Substitutions in a nanobody against a thioredoxin domain-containing protein

The target is a thioredoxin domain-containing protein from Oceanospirillales, and the sequence shown may be one domain of it.

Target sequence: MKKMMAAAALLLAMPLTVFGYSFSEGKNYTQLPETFQKSEKPTLTEVYSVYCDHCYKWEQKGMIQSIQNEMIKKKVDFEQAHIAFVANYGDKISKALLAAGKTGEKKAVKDTLFSALHEDKIGDWKSDDQFFATLAKAGLTREEFQKGVSSKDIQKKFKLWEAYEKAVTSTPSFVVNGKYVIKTESLESFEQFYALIDYLLVRP

The binder is a 116-residue nanobody (VHH), numbered sequentially rather than by an antibody scheme.

Starting design: EVQLQASGGGLVQAGGSLRLSCAASRSISRHDITGWYRQAPGKQRELVASIESVGSTNYPDSVKGRFAISRDNAENTVYLQMNSLKPEDTAVYYCNTFDLSGKDFWGQGTQVTVSS

The predicted pose of the binder on its target:
Amino acid sequence: MKKMMAAAALLLAMPLTVFGYSFSEGKNYTQLPETFQKSEKPTLTEVYSVYCDHCYKWEQKGMIQSIQNEMIKKKVDFEQAHIAFVANYGDKISKALLAAGKTGEKKAVKDTLFSALHEDKIGDWKSDDQFFATLAKAGLTREEFQKGVSSKDIQKKFKLWEAYEKAVTSTPSFVVNGKYVIKTESLESFEQFYALIDYLLVRP
Amino acid sequence: EVQLQASGGGLVQAGGSLRLSCAASRSISRHDITGWYRQAPGKQRELVASIESVGSTNYPDSVKGRFAISRDNAENTVYLQMNSLKPEDTAVYYCNTFDLSGKDFWGQGTQVTVSS
């Protein structure tokens, strides 16, 4: 009787299924450190870098736009957080993307930086003048960049993006509600990827 | 590994329609995002339509409302219906499948030529 009651309690504690999938912590997802603030609203965050080849492919294939469209249908906010890696211009790129978010030019800046690194194959910028010339092609002036980086709001978001860099093990990574990190490599299909998002969105 | 065969290209007058087909050697509906791309001479290859496992589709503004991607899971085939064709749509069209592991596979191109 005691063993049967313990077995029944264990079965009730088993991971919930979504569309016939079983998900478990450690295998399919992990938690961010508790220093991260859980999102107030349903949110999916892509953690990426413009230096990352996989990230470029996800953008080029239209997968990021498709994810955003699905999140709109689910009434889930979709965000992109850039991490710098150990590149000379990584921090400036993150700051440029944050500044461009205030001016409405984030997509243009992101696309221009991806193209410069992966299509034009510049490797990296040789000077600040060259870097700001690239941003100007996307419509972000040096003055707009400098104004953005002095903003307390942007400084706070930049620190959050730095924290993501320390907390994720690969890019692109996907964070649900600012709490759960999807282990994309544990998944067999994009169908399973969306099922895991649904599972994590309702998880406390 | 998957083999892709693109077909259905040709010469058409502006305002006309074409339907491209991309036949896959295995099922692609559950595992992959499948897309149509085009490359005009001297230009970079660009996405014109994609469809993923849950049926979500994506189009750039240049073709939205004119092009429609669909799939037939029983035949492992993805289609691109191209309507209201313009001379600017002239390109070699390629199909691609992209899996979650980051591998992609390209079909051979099919030429689409839209005369004015």

The site is mostly helical, spanning target residues from K57 to K73 and from T184 to Y194, with a loop at L187 to S189. All structures and effects described here come from computation, with no experimental measurement. Every substitution is in the binder, and each candidate is compared with the baseline, the best design so far, beginning with the starting design.

1. What do V54M and S56R in CDR2 do? Prediction: Binding is reduced. In the baseline, V54 rests against target E70 and Y194, and S56 hydrogen-bonds to E70. Arginine could in principle pair with that glutamate, but the longer side chains may crowd the helix. The candidate cannot be placed reliably, so this remains an inference.

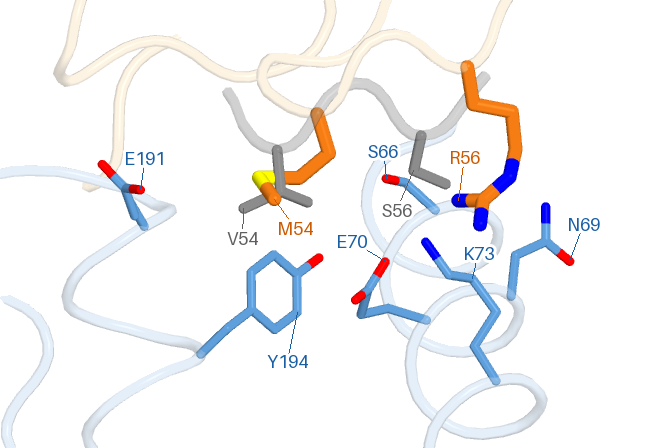
S56R and V54M are shown near target E70, K73 and Y194, with old side chains gray, new ones orange and target residues blue. Each close-up shows one of several predicted models, with close polar atoms joined by dashes; some don't hold up in repeat predictions, and the text doesn't count them.

2. How does the CDR2 pair S53V and N58T fare? Prediction: It greatly destabilizes the complex. Originally S53 lies against target F190 and N58 against target Q65. Both replacements branch close to the backbone, which might strain the loop, but the modelled arrangement is too uncertain to assign a cause.

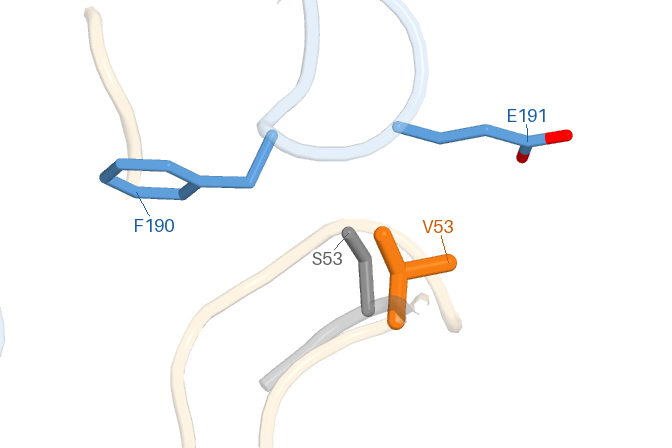
S53V is shown with target F190 and E191.

3. What follows from S56G in CDR2 with G102Q and D104E in CDR3? Prediction: Binding is reduced, and the new contacts are uncertain. Glycine removes the hydroxyl that bonds to target E70. The other substitutions may disturb the backbone hydrogen bond from G102 to target K57 and the salt bridge from D104 to target K61.

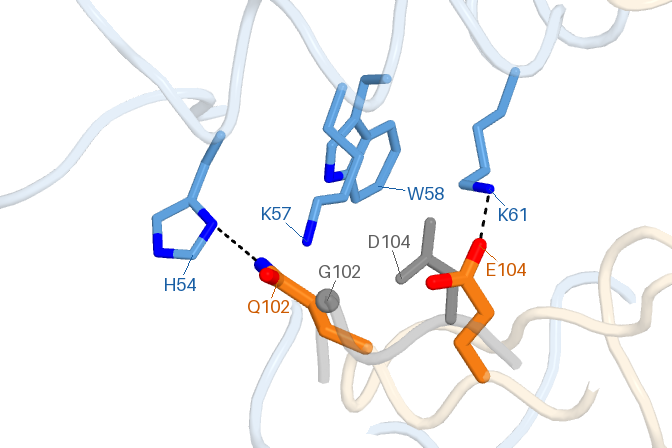
D104E and G102Q are shown with target H54, K57, W58 and K61.

4. What is the effect of L100V and G102Y in CDR3? Prediction: The complex is destabilized. L100 nestles among target W58, T184, L187, S189 and F190. Valine may fill this space less well, and tyrosine adds bulk where glycine had none. No dependable structure is available to check either idea.

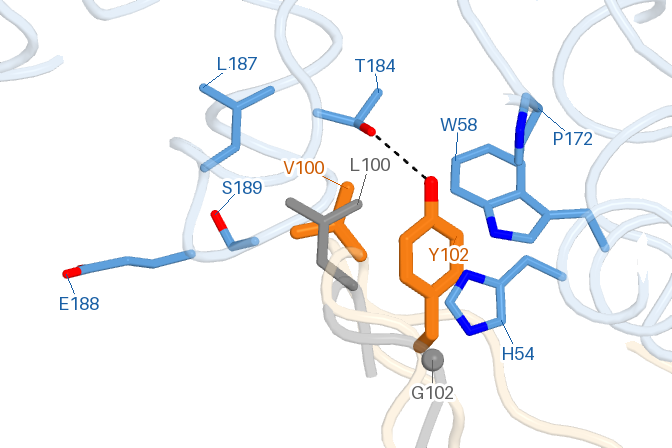
L100V and G102Y are shown near target H54, W58, T184 and L187.

5. What happens with H31P in CDR1 plus V54I and S56A in CDR2? Prediction: Binding is sharply reduced, with no clear placement on the target. H31 only grazes target E188 to F190, but proline could distort its loop. Isoleucine enlarges the side chain beside target Y194, and alanine cannot keep the hydrogen bond to target E70. Any of these might contribute.

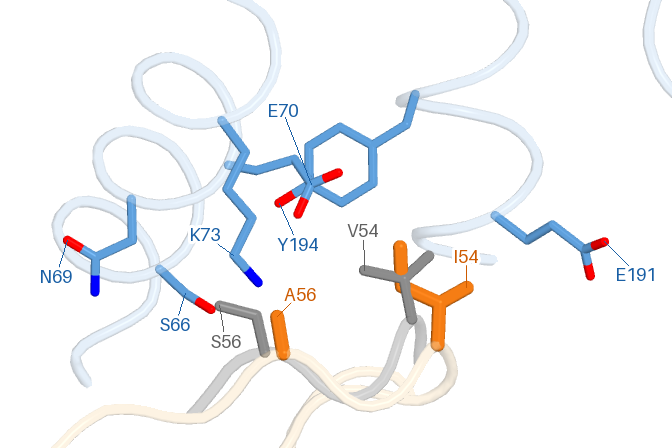
V54I and S56A are shown near target S66, E70 and Y194.

6. What does R30L in CDR1 do alone? Prediction: It reduces binding. R30 only brushes target S189, F190 and E191, and the candidate's position is uncertain, so the contacts explain little. One possibility is that a positive charge is useful near the acidic E191.

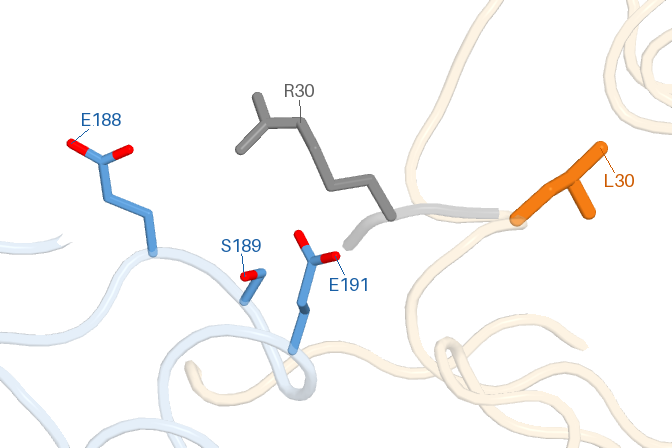
R30L, laid onto the baseline's pose, is shown with target E188, S189 and E191.

7. How does S53V in CDR2 fare by itself? Prediction: The complex is destabilized and cannot be modelled with confidence. Valine might seem a natural partner for the ring of target F190, which S53 touches. The contacts do not explain why it is unfavorable in this baseline.

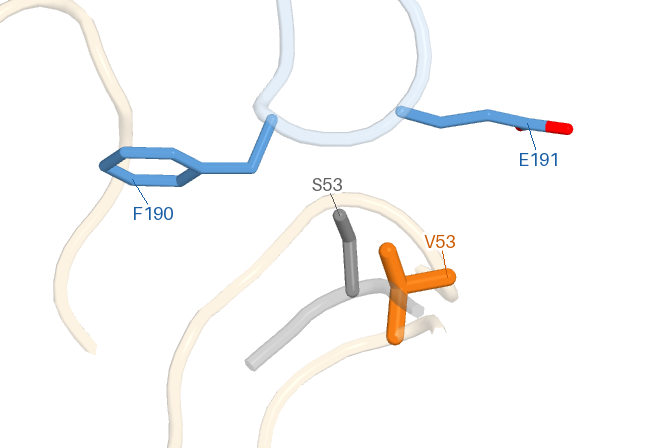
S53V is shown beside target F190 and E191.

8. What comes of I33L in CDR1 with F98T in CDR3? Prediction: Binding is greatly reduced. I33 meets target M63 and F190, while the ring of F98 lies against target K57, W58, K61 and F190. The small, polar threonine probably cannot replace that broad surface, although the new geometry is unresolved and I33L may also matter.

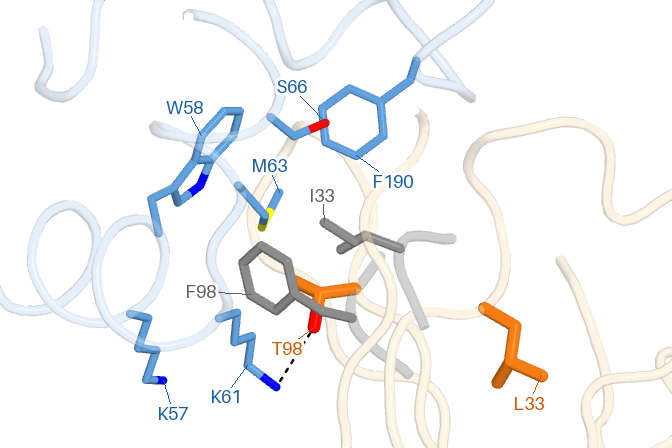
F98T and I33L are shown near target W58, K61, M63 and F190.

9. What do H31S in CDR1 and S50I and S53D in CDR2 do together? Prediction: Binding is essentially unchanged. D53 trades contact with target F190 for hydrogen bonds to the backbone of F190 and E191, while positions 31 and 50 stay peripheral. Binder Y37 gains a bond to the backbone of target K61, and V54 and F98 pack more widely. The cost of taking aspartate out of water may offset these gains. The baseline stays.

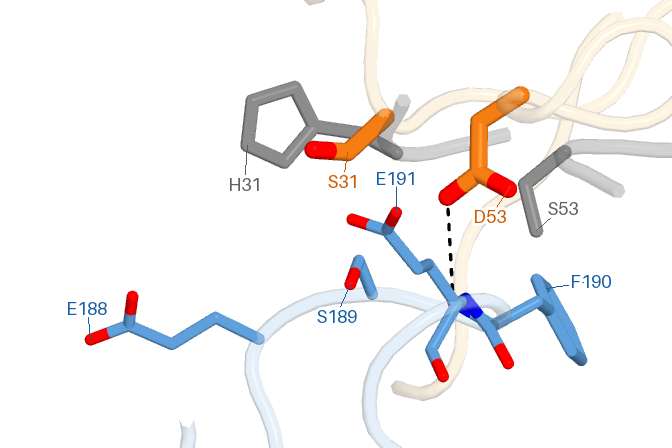
S53D and H31S are shown with target E188, S189, F190 and E191.

10. What results from R30P, E52D and G102M, one in each CDR? Prediction: They destabilize the complex, leaving no trustworthy structure. E52 touches target S66 and hydrogen-bonds to Y194, though it sits near the like charge of E70. Aspartate shortens its reach, proline removes the charge at 30, and methionine restricts the backbone that bonds to target K57. These effects cannot be separated.

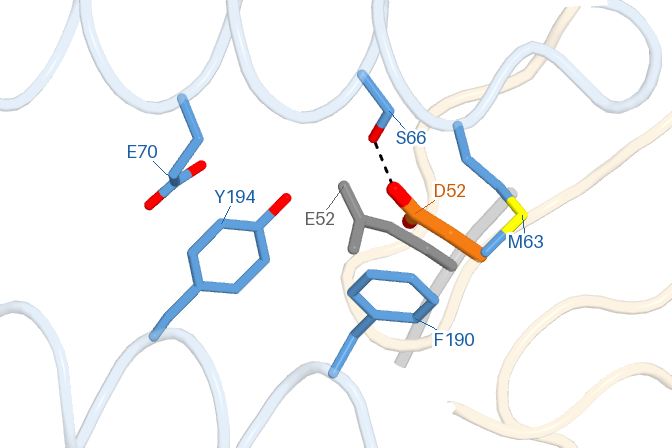
E52D is shown near target S66, E70 and Y194.

11. How do R30N in CDR1 and S53F in CDR2 fare? Prediction: Binding is reduced. Phenylalanine could stack on target F190, but no convincing arrangement emerges. Its bulk may be a problem, as may losing the arginine near target E191.

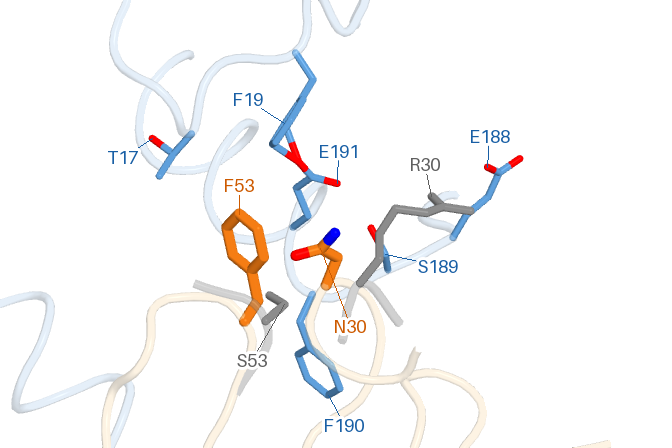
S53F and R30N are shown near target S189, F190 and E191.

12. What is the effect of H31S, S53V and S101H, one in each CDR? Prediction: Binding is improved. S31 forms a backbone-to-backbone hydrogen bond with target F190, and V53 keeps contact with that residue. Whereas S101 only skims target H54, H101 lies against target E185 and bonds to the backbone of L187. Binder L100 also reaches target F193. Since S53V alone is unfavorable, its effect appears to depend on its companions. All three enter the baseline.

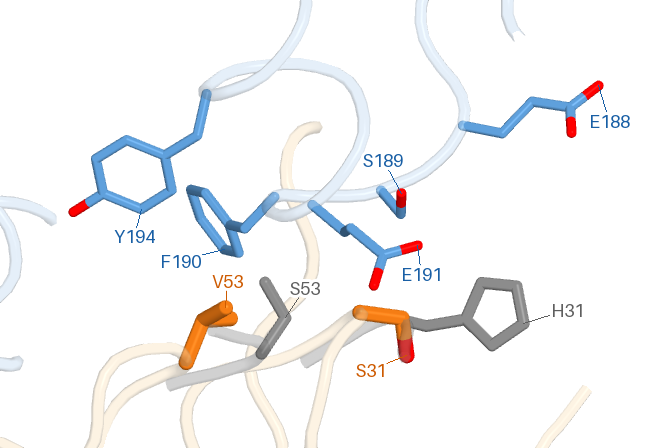
S53V and H31S are shown near target S189, F190 and Y194.

13. What does D104Y in CDR3 do? Prediction: It strongly destabilizes the complex. In this baseline, D104 forms salt bridges with target K57 and K61. The candidate's placement is unreliable, but neutral tyrosine cannot make those bridges, which suggests that the lysines need an acidic partner.

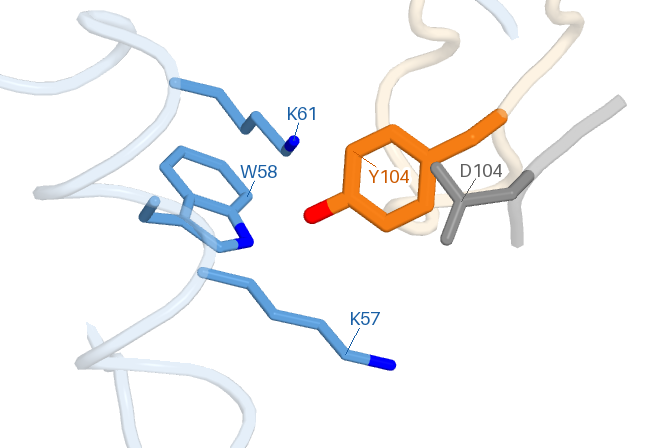
D104Y is shown with target K57, W58 and K61.

14. What follows from I33N in CDR1 with F98I and D104T in CDR3? Prediction: Binding is greatly reduced, and no firm model results. Asparagine puts a polar group where I33 meets target M63 and F190. Isoleucine removes the ring beside target W58, and threonine gives up the charge facing target K57 and K61. Each loss could contribute.

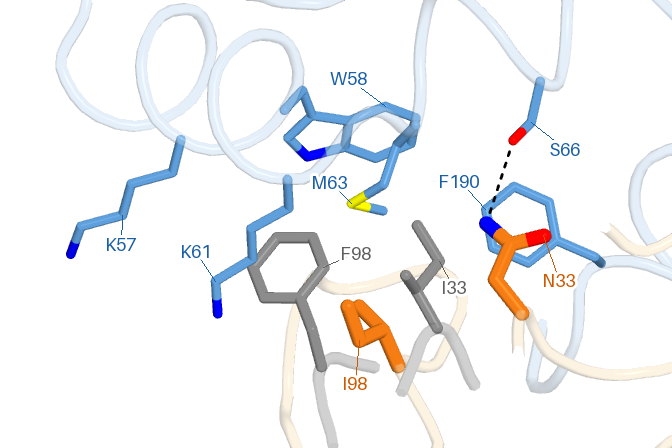
F98I and I33N are shown near target W58, K61, M63 and F190.

15. What happens with I33M in CDR1 plus L100V and D104I in CDR3? Prediction: The complex is heavily destabilized. Losing the salt bridges to target K57 and K61 may be enough, as D104Y suggests. The substitutions at 33 and 100 also reshape two side chains touching target F190, but the structure is too doubtful to judge them.

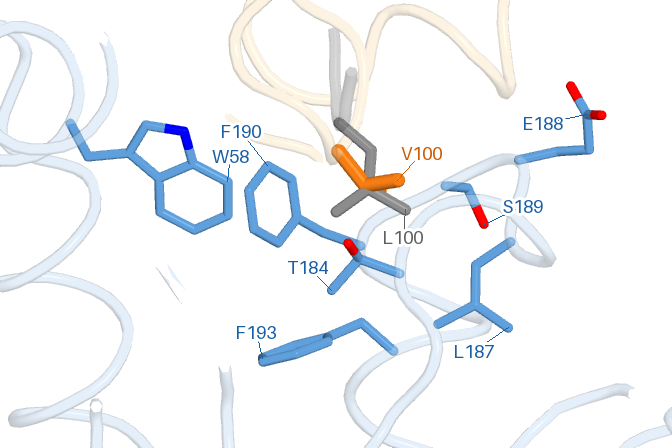
L100V is shown near target W58, L187, F190 and F193.

16. What do S50R and E52D in CDR2 do with L100N in CDR3? Prediction: Binding stays about the same. R50 reaches further than serine, touching target K61 and G62 and bonding to the backbone of Q60 and K61. D52 adds a hydrogen bond to target S66. N100 bonds to the backbone of target L187 but gives up packing on W58, T184, L187 and F193, and binder G102 loses its bond to target K57. Gains and losses seem to cancel, and the baseline is kept.

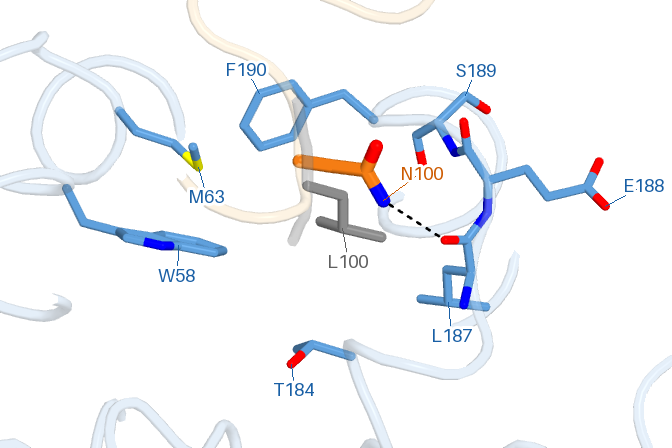
L100N is shown near target W58, L187, S189 and F190.

17. How does L100I in CDR3 fare alone? Prediction: It stabilizes the complex. I100 keeps leucine's contacts with target W58, L187, S189, F190 and F193, and exchanges T184 for E188. The two side chains are equally large and similarly nonpolar, so the gain probably comes from shape. L100I joins the baseline.

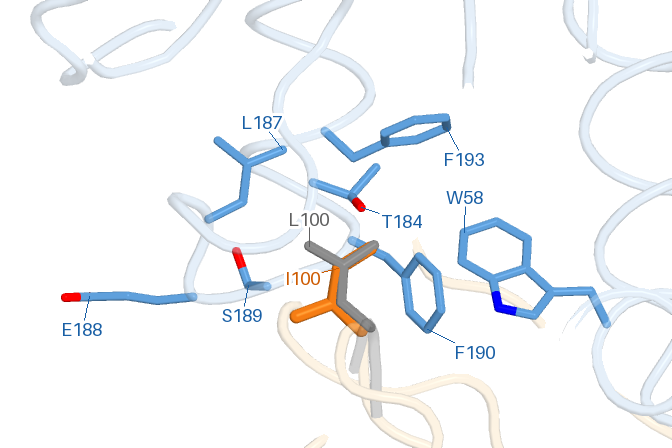
L100I is shown near target W58, L187, E188, F190 and F193.

18. What is the effect of E52D and S56N in CDR2? Prediction: Binding is greatly improved. In this baseline, S56 rests only on target S66. N56 also touches N69 and E70 and hydrogen-bonds to E70 and K73, plausibly because an amide can both donate and accept. D52 keeps the contact with target S66 and the bond to Y194, but no longer packs on that ring. Binder I33 loses contact with target F190, and binder Y37 its bond to target K61. Neither substitution is tested alone, and both are carried forward.

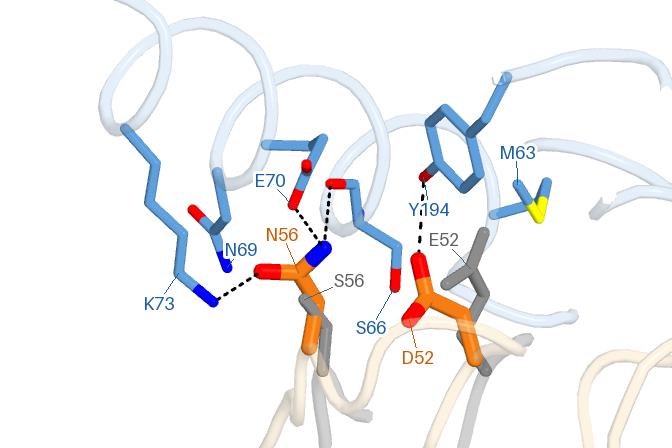
S56N and E52D are shown near target S66, N69, E70, K73 and Y194.

Candidate 18 is the best design overall, carrying H31S, E52D, S53V, S56N, L100I and S101H. Its interface is modelled with confidence, and its predicted binding is greatly improved over the start.

Final design: EVQLQASGGGLVQAGGSLRLSCAASRSISRSDITGWYRQAPGKQRELVASIDVVGNTNYPDSVKGRFAISRDNAENTVYLQMNSLKPEDTAVYYCNTFDIHGKDFWGQGTQVTVSS

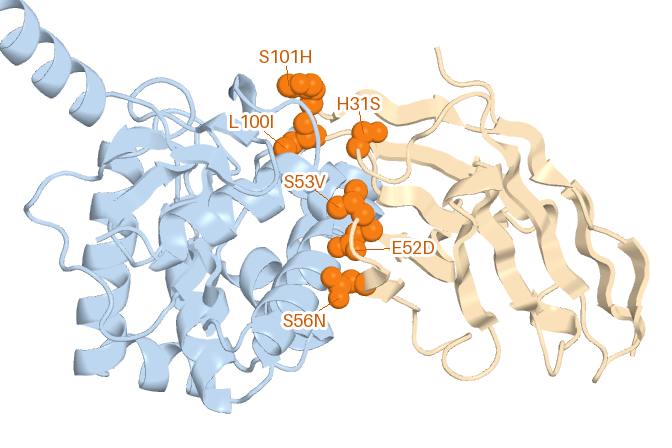
The final complex shows the target in pale blue, the binder in pale orange and side chains that differ from the start as orange spheres.

The predictions favor a nonpolar core around target W58 and F190. Binder F98 supplies an aromatic ring and I100 a branched side chain that also reaches target L187 and F193. Binder I33 covers target M63, while V53 and V54 lie against target Y194.

Around this core, they favor matched polar partners. Binder D104 pairs with target K61, and R30 now forms a salt bridge with target E191. Binder D52 bonds to target Y194, N56 to E70 and K73, N58 to S66 and N69, and N96 to K61. Binder S31, H101 and G102 add hydrogen bonds involving the backbone.

The predictions argue most directly against removing the acid at 104 or the arginine at 30, each of which has a single substitution as evidence. Replacing F98 or G102, or shrinking position 100 to valine, also looks unfavorable, though only in combinations. Valine at 53 appears useful or tolerated only with suitable companion substitutions.